Designing a nanobody against a YdhG-like protein

The target is a YdhG-like domain-containing protein from Actinomycetes.

Target sequence: MADRGSKRSKATSAPPPPPKVKPSPNDSHDVVFFRRHADDDPNELAPGMAELESWPKSVRSKVTAVIAAVAGAPPMRFSGGGYWEAMKGDMKGWFEVRVDGPNREHFRLFCLLDYEAVDDNGDPVGKPYLTIIDGRRKAFKTTISAAEYAKVSALGDEYKRRNPRSVV

Starting nanobody, numbered sequentially along the chain: QVQLQESGGGLVQAGGSLRLSCAASGYTVSTYDHAWYRQAPGKEREFVAAIIRGGDTLYADSVKGRFTISRDNAKNTVYLQMNSLKPEDTAVYYCAAFRFRNYRLNIYWGQGTQVTVSS

Backbone model:
Amino acid sequence: MADRGSKRSKATSAPPPPPKVKPSPNDSHDVVFFRRHADDDPNELAPGMAELESWPKSVRSKVTAVIAAVAGAPPMRFSGGGYWEAMKGDMKGWFEVRVDGPNREHFRLFCLLDYEAVDDNGDPVGKPYLTIIDGRRKAFKTTISAAEYAKVSALGDEYKRRNPRSVV
Amino acid sequence: QVQLQESGGGLVQAGGSLRLSCAASGYTVSTYDHAWYRQAPGKEREFVAAIIRGGDTLYADSVKGRFTISRDNAKNTVYLQMNSLKPEDTAVYYCAAFRFRNYRLNIYWGQGTQVTVSS
Repeated sequence: MADRGSKRSKATSAPPPPPKVKPSPNDSHDVVFFRRHADDDPNELAPGMAELESWPKSVRSKVTAVIAAVAGAPPMRFSGGGYWEAMKGDMKGWFEVRVDGPNREHFRLFCLLDYEAVDDNGDPVGKPYLTIIDGRRKAFKTTISAAEYAKVSALGDEYKRRNPRSVV
Repeated sequence: QVQLQESGGGLVQAGGSLRLSCAASGYTVSTYDHAWYRQAPGKEREFVAAIIRGGDTLYADSVKGRFTISRDNAKNTVYLQMNSLKPEDTAVYYCAAFRFRNYRLNIYWGQGTQVTVSS
């Protein structure tokens, strides 16, 4: 016997759903991997995922921990001692995870923060994305070439050209 | 099922110390990465510290040198030792556990514990 046996009339229409709200930089972010659309790559490669899978286990653990911490903070509220940095110059607007690994190597994961993603109905997704686009590994005291950065940037442009985003 | 329970919060004078605990159930702490976050009234949540499965630690610049994250595998518990507390450390502190699985990052949150630092 329901003590709250108040008789809720079924004749009352449900209230309208609340308006869809664009995600905010202040929200925790969903972590997603860019996956190339079949029209751009018949293999539908996820370049950041493929790079991360190829890295030593200790590096993967550090990178995933940094990504989780940044996404939950959210990213604008994270201060991690050089592990997460806004990029400059031709890569302005990009972010990178920076970790060192065994054998005197640096590892870099290139990310975008995305507040414009939509679902299949064209409505804003519920949380902003921290999108992992691509990654590189390099020896200490070397630099990633301008040509390699251009490849990363082109993947970022490819990602942004589609909405809903092509992700895994 | 992964569950986290924070404890050890309270009222403390500036300059004092507290140790927060995050008791884990449904998993073994050594197999997950953990972090502490905090949220002050009227502010967004912010990162405090993390401990990775291999034992490495990360700290926000605002707490570095004052706070220490650690893990006790026998007690299945993660700790945050907070020393030299300041009024600006006043917040609800949340423990989080995270694991990358099947290319998905899963984050599990505790319910939080209040820390109040009086001036």

All structures and binding effects described here are computed, not measured.

The starting nanobody is the first baseline. Its CDR3 residue Phe98 rests on Ala65 and Ala68 of a target helix, while Ile107 only grazes Ala68. What follows from mutating Phe98 to Gly and Ile107 to Phe? The modelled interface deteriorates sharply. Phe107 settles against Ala68, but Gly98 makes no lasting contact. Removing the ring at 98 probably uncovers a hydrophobic patch of the helix.

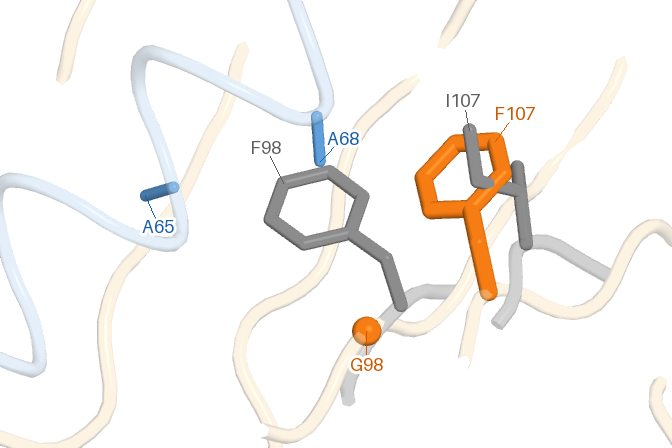
Phe98 to Gly and Ile107 to Phe, with old side chains gray, new ones orange, and target Ala65 and Ala68 blue. Throughout, dashed lines are the polar contacts of just the one model drawn; the description keeps to bonds found in a majority of the models.

Binder Phe100 lies against target Phe33 and Thr64. How does Phe100 to Trp fare? The mutation is predicted to be beneficial, and this design becomes the baseline. Trp100 meets target Val31, Thr64 and Ile67. Its larger ring may bury more nonpolar surface, outweighing a lost hydrogen bond between binder Asp61 and target Ser79.

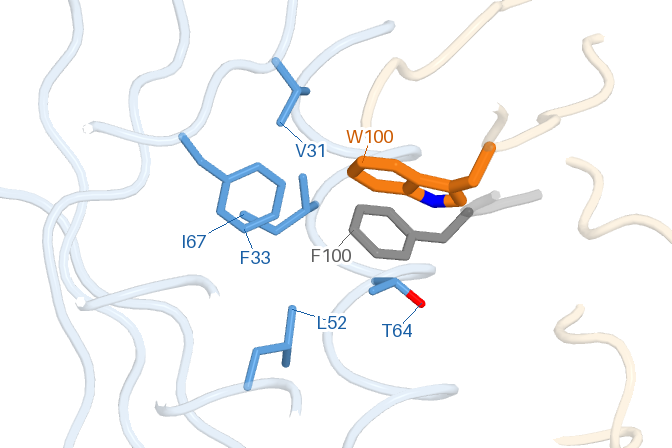
Phe100 to Trp, with target Val31, Phe33, Thr64 and Ile67.

With Trp100 on that patch and Ile107 skimming target Ala68, Ala71 and Gly72, what if both are mutated to Leu? The result is a much poorer predicted binder. Leu100 touches only target Phe33, the nanobody shifts, and its Arg45 loses a hydrogen bond to the Gly72 backbone. Reduced packing may loosen CDR3, though the mutations' effects cannot be separated.

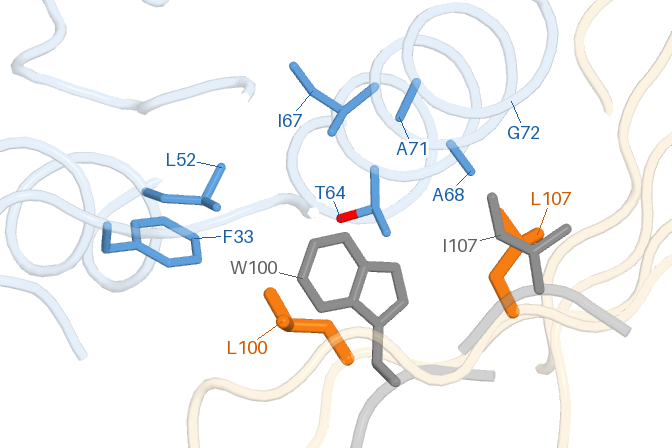
Trp100 to Leu and Ile107 to Leu, with target Phe33, Thr64, Ile67 and Ala68.

Binder Asn106 has no regular partner, and neighboring Ile107 hardly reaches the target helix. What do Asn106 to Lys and Ile107 to Phe do together? The modelled interface improves, and both join the baseline. Lys106 makes no stable contact, whereas Phe107 lies on target Ala68 and Gly72, and binder Glu46 gains a salt bridge with target Arg77. The ring is the likelier contributor, since alanine and glycine leave a flat surface for it to cover.

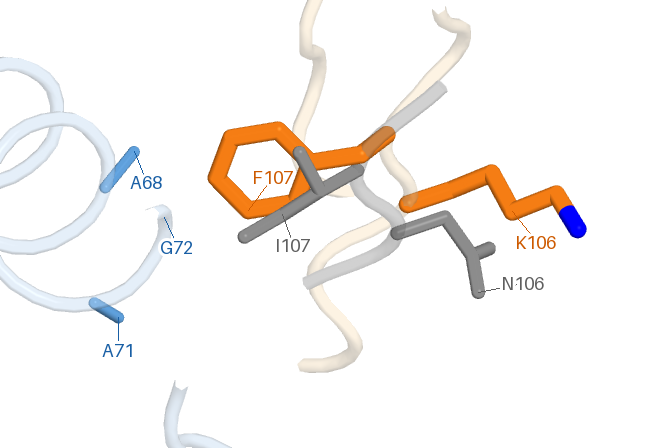
Asn106 to Lys and Ile107 to Phe, with target Ala68, Ala71 and Gly72.

In the binder, Phe98 covers target Ala65 and Ala68, and Tyr103 contacts target Met49 and Val168. What is the effect of Phe98 to Met with Tyr103 to Ile? The pair is computed to be strongly unfavorable. Met98 merely brushes Ala65, and Ile103 retains only Met49. Both replacements are hydrophobic, which suggests that shape and size matter too.

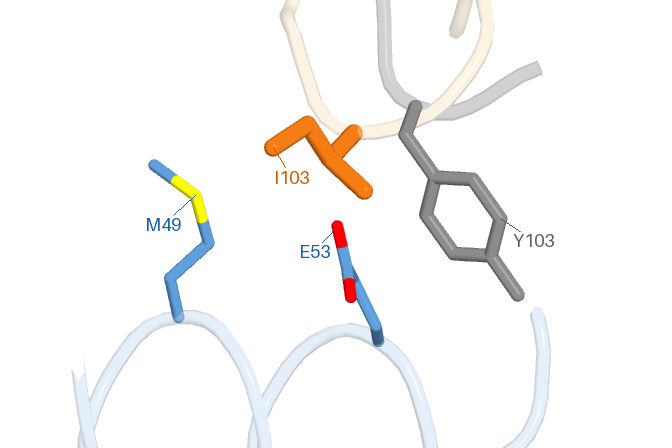
Tyr103 to Ile near target Met49 and Glu53, with the old binder laid onto the new pose.

How does Phe107 to Leu alone affect the binder's packing against target Ala68 and Gly72? It is predicted to be highly deleterious. Leucine makes only glancing contact with either residue, supporting the idea that this shallow site needs a broad ring.

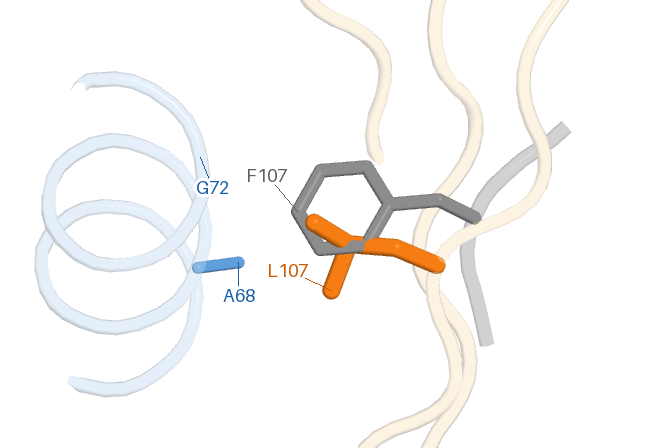
Phe107 to Leu, with target Ala68 and Gly72.

In CDR2, Leu58 nestles against target Val66 and Tyr83. What happens on mutating Leu58 to Gln? The modelled interface deteriorates greatly. The nanobody moves, and its Gln58 now contacts target Lys62 and hydrogen-bonds to the backbone of target Ser58. That polar bond seems a poor exchange for hydrophobic packing.

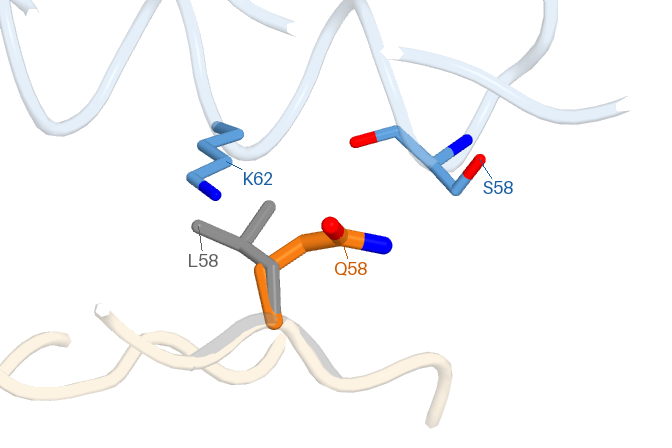
Leu58 to Gln near target Ser58 and Lys62, with the old binder laid onto the new pose.

Binder Arg53 makes no consistent contact, while Leu105 sits against target Val31 and Ala68. Where do Arg53 to Lys and Leu105 to Arg lead? They give a far poorer predicted binder. Lys53 remains unengaged. Arg105 keeps Ala68 and hydrogen-bonds to the backbone of target His29, but leaves Val31. A charge at this nonpolar site is the probable cost.

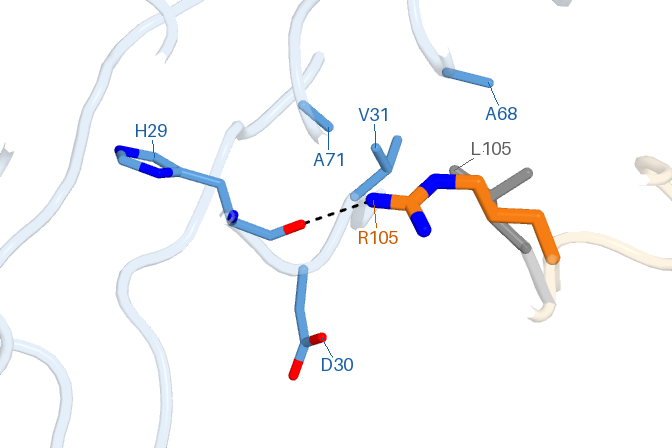
Leu105 to Arg, with target His29, Val31 and Ala68.

Tyr32 in CDR1 has no settled contact, and Trp100 in this baseline touches target Val31, Phe33 and Thr64. What comes of Tyr32 to Leu with Trp100 to Leu? The combination is predicted to be roughly neutral, so the baseline stands. Leu32 also lacks a partner, and Leu100 keeps just Thr64. The contacts do not explain this tolerance: Leu32 may compensate indirectly, or tryptophan may matter less once Phe107 is present.

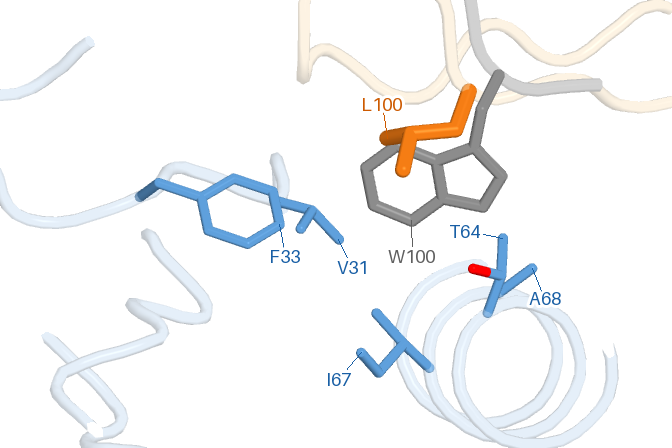
Trp100 to Leu, with target Val31, Phe33 and Thr64.

Suppose Trp100 to Leu is instead paired with Phe107 to Leu, which replaces the ring over target Ala68 and Gly72. How does this design compare? It is computed to be very unfavorable. Leu100 contacts target Phe33 and Thr64, while Leu107 scarcely reaches the helix. Given its effect alone, the mutation at 107 could account for the decline.

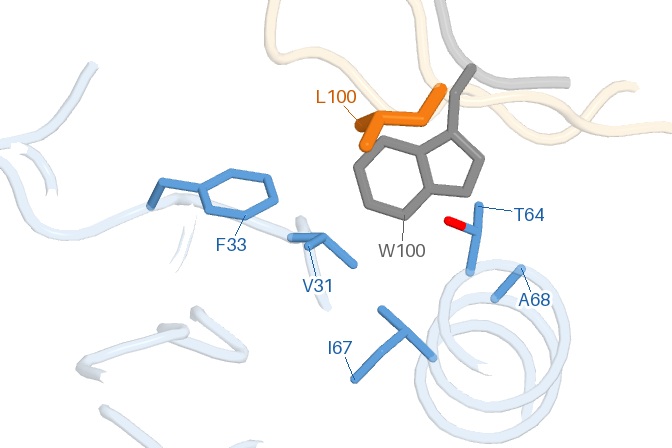
Trp100 to Leu, with target Phe33, Thr64 and Ala68.

Binder Tyr103 spans target Met49 and Val168. What does Tyr103 to Ile do by itself? The design is a much poorer predicted binder. Ile103 still touches both residues, so its partners alone do not explain the result. It may cover them less fully, and binder Tyr37 also loses its hydrogen bond to the backbone of target Ala68.

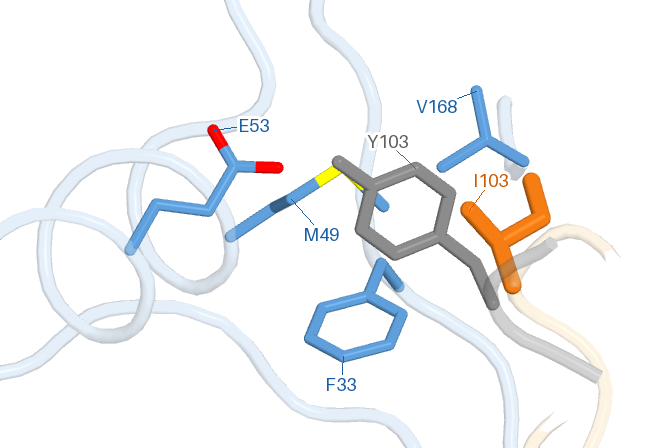
Tyr103 to Ile, with target Phe33, Met49, Glu53 and Val168.

In CDR2, Ile52 meets target Ser61 and Ala65, and Leu58 meets target Val66 and Tyr83. How does the interface respond to Ile52 to Gln and Leu58 to Ile? These mutations are predicted to be strongly deleterious. Gln52 holds only Ser61, while Ile58 keeps leucine's partners and adds target Lys62 and Ala65. Polarity at 52 or altered branching at 58 could be responsible, and touching more residues need not mean a better fit.

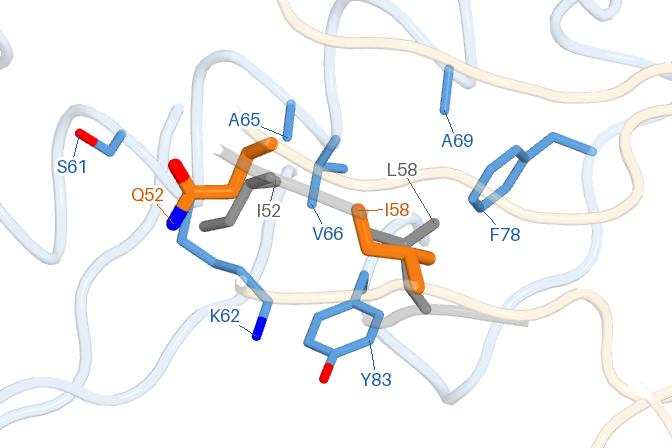
Ile52 to Gln and Leu58 to Ile, with target Ser61, Lys62, Ala65, Val66 and Tyr83.

What about Ile52 to Leu, at the same site on target Ser61 and Ala65, together with Tyr32 to Leu at the noncontacting CDR1 position? This design is computed to be favorable and becomes the baseline. Binder Leu52 keeps the same partners, and Leu32 still has none. Elsewhere, binder Leu58 gains target Ala65, and the backbone of binder Glu44 hydrogen-bonds to target Arg77. A subtle change in seating is plausible, but neither mutation can take sole credit.

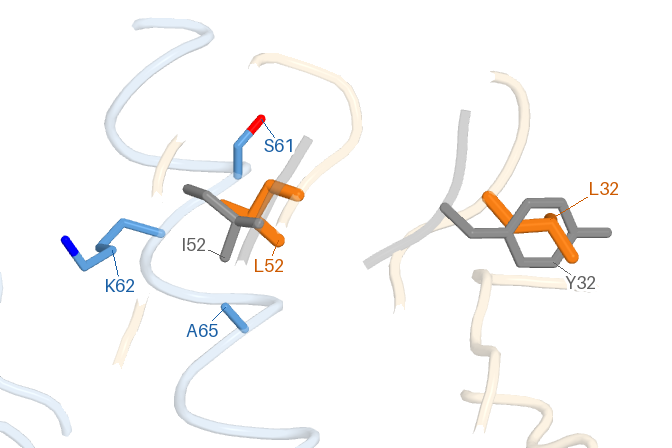
Ile52 to Leu and Tyr32 to Leu, with target Ser61, Lys62 and Ala65.

Binder Phe107 still covers target Ala68 and Gly72. What does Phe107 to Leu do in this baseline? The modelled interface deteriorates. Leu107 brushes target Ser28, Ala68, Ala71 and Gly72 without sitting firmly on any, again suggesting that a flat ring fits better.

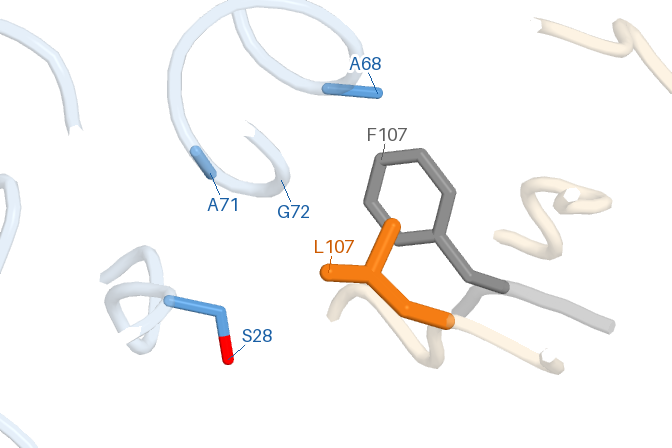
Phe107 to Leu, with target Ser28, Ala68, Ala71 and Gly72.

Binder Leu58 now contacts target Ala65, Val66 and Tyr83, while Trp100 lies on target Val31, Phe33 and Thr64, hydrogen-bonding to the last. What results from Leu58 to Gln with Trp100 to Thr? The pair is computed to be severely unfavorable. The nanobody cannot be placed reliably, so no new contacts can be assigned. Making both hydrophobic positions polar probably removes too much packing.

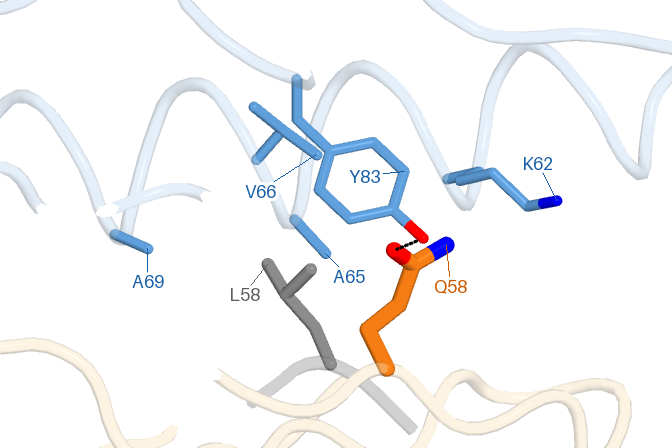
Leu58 to Gln, with target Lys62, Ala65, Val66 and Tyr83.

Next to Tyr103, which rests on target Met49 and Val168, binder Arg104 touches target Val32 and hydrogen-bonds to the Val168 backbone. How do Tyr103 to Leu and Arg104 to Phe fare? They are predicted to be highly deleterious. Leu103 keeps only Met49, and Phe104 finds no lasting partner. The loop probably loses its hold on the target's C terminus, as a phenyl ring cannot replace arginine's hydrogen bond.

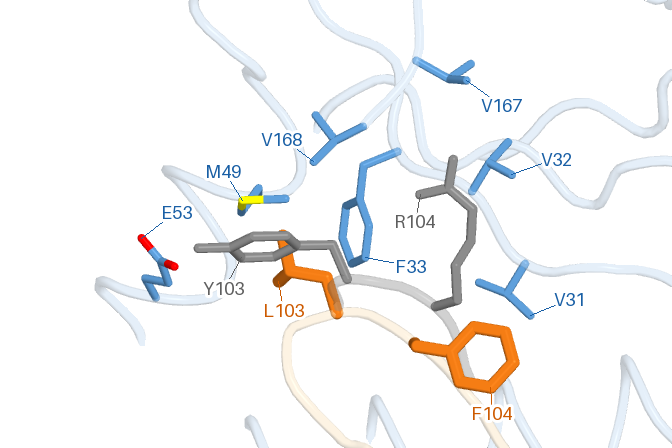
Tyr103 to Leu and Arg104 to Phe, with target Val32, Met49 and Val168.

Binder Leu58 sits on target Ala65, Val66 and Tyr83, whereas Tyr59 just grazes target Gly80. What is expected of Leu58 to Gly with Tyr59 to Arg? A far poorer predicted binder emerges. Gly58 has no stable contact, Arg59 only skims target Lys62 and Tyr83, and the pose changes. As with glutamine at 58, losing the hydrophobic side chain appears to unseat the nanobody.

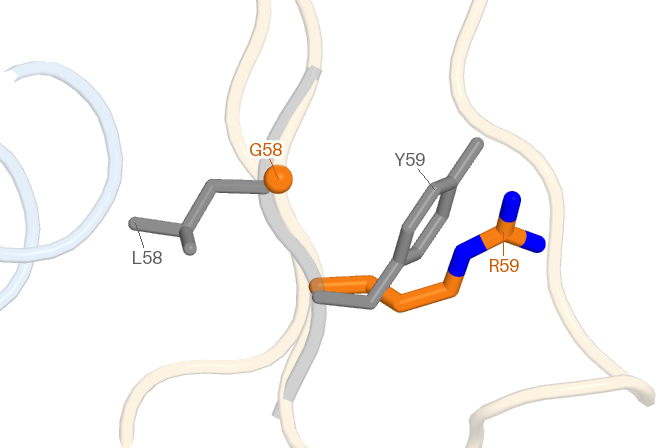
Leu58 to Gly and Tyr59 to Arg, with the old binder laid onto the new pose.

The best design overall carries Tyr32 to Leu, Ile52 to Leu, Phe100 to Trp, Asn106 to Lys and Ile107 to Phe. It is a far better predicted binder than the start, with a confidently modelled interface.

Final sequence: QVQLQESGGGLVQAGGSLRLSCAASGYTVSTLDHAWYRQAPGKEREFVAAILRGGDTLYADSVKGRFTISRDNAKNTVYLQMNSLKPEDTAVYYCAAFRWRNYRLKFYWGQGTQVTVSS

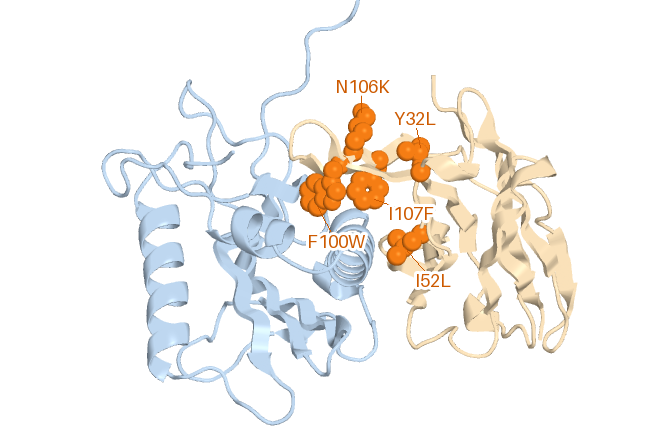
The final complex, with the target pale blue, the binder pale orange and side chains that differ from the start as orange spheres.

The predictions favor broad hydrophobic side chains over the small residues of the target helix from Thr64 to Gly72. In the binder, that means aromatic rings at 98 and 107 and leucines at 52, 58 and 105. Tryptophan is preferred to phenylalanine at 100, although leucine is tolerated in one combination. Tyr103 and Arg104 supply a ring and a hydrogen-bond donor near the target's C terminus. Framework residues Tyr37, Glu44, Arg45, Glu46, Phe47 and Asp61 add packing, hydrogen bonds and a salt bridge, but are never varied, and the separate value of Leu32 and Lys106 is unresolved.

The predictions argue against glycine at 58 or 98, nonaromatic replacements at 98, 103 or 107, and polar or charged residues at 52, 58, 100 or 105, even when a new hydrogen bond forms. The case is firmest for keeping Leu58, Tyr103 and Phe107, where single mutations isolate the predicted cost.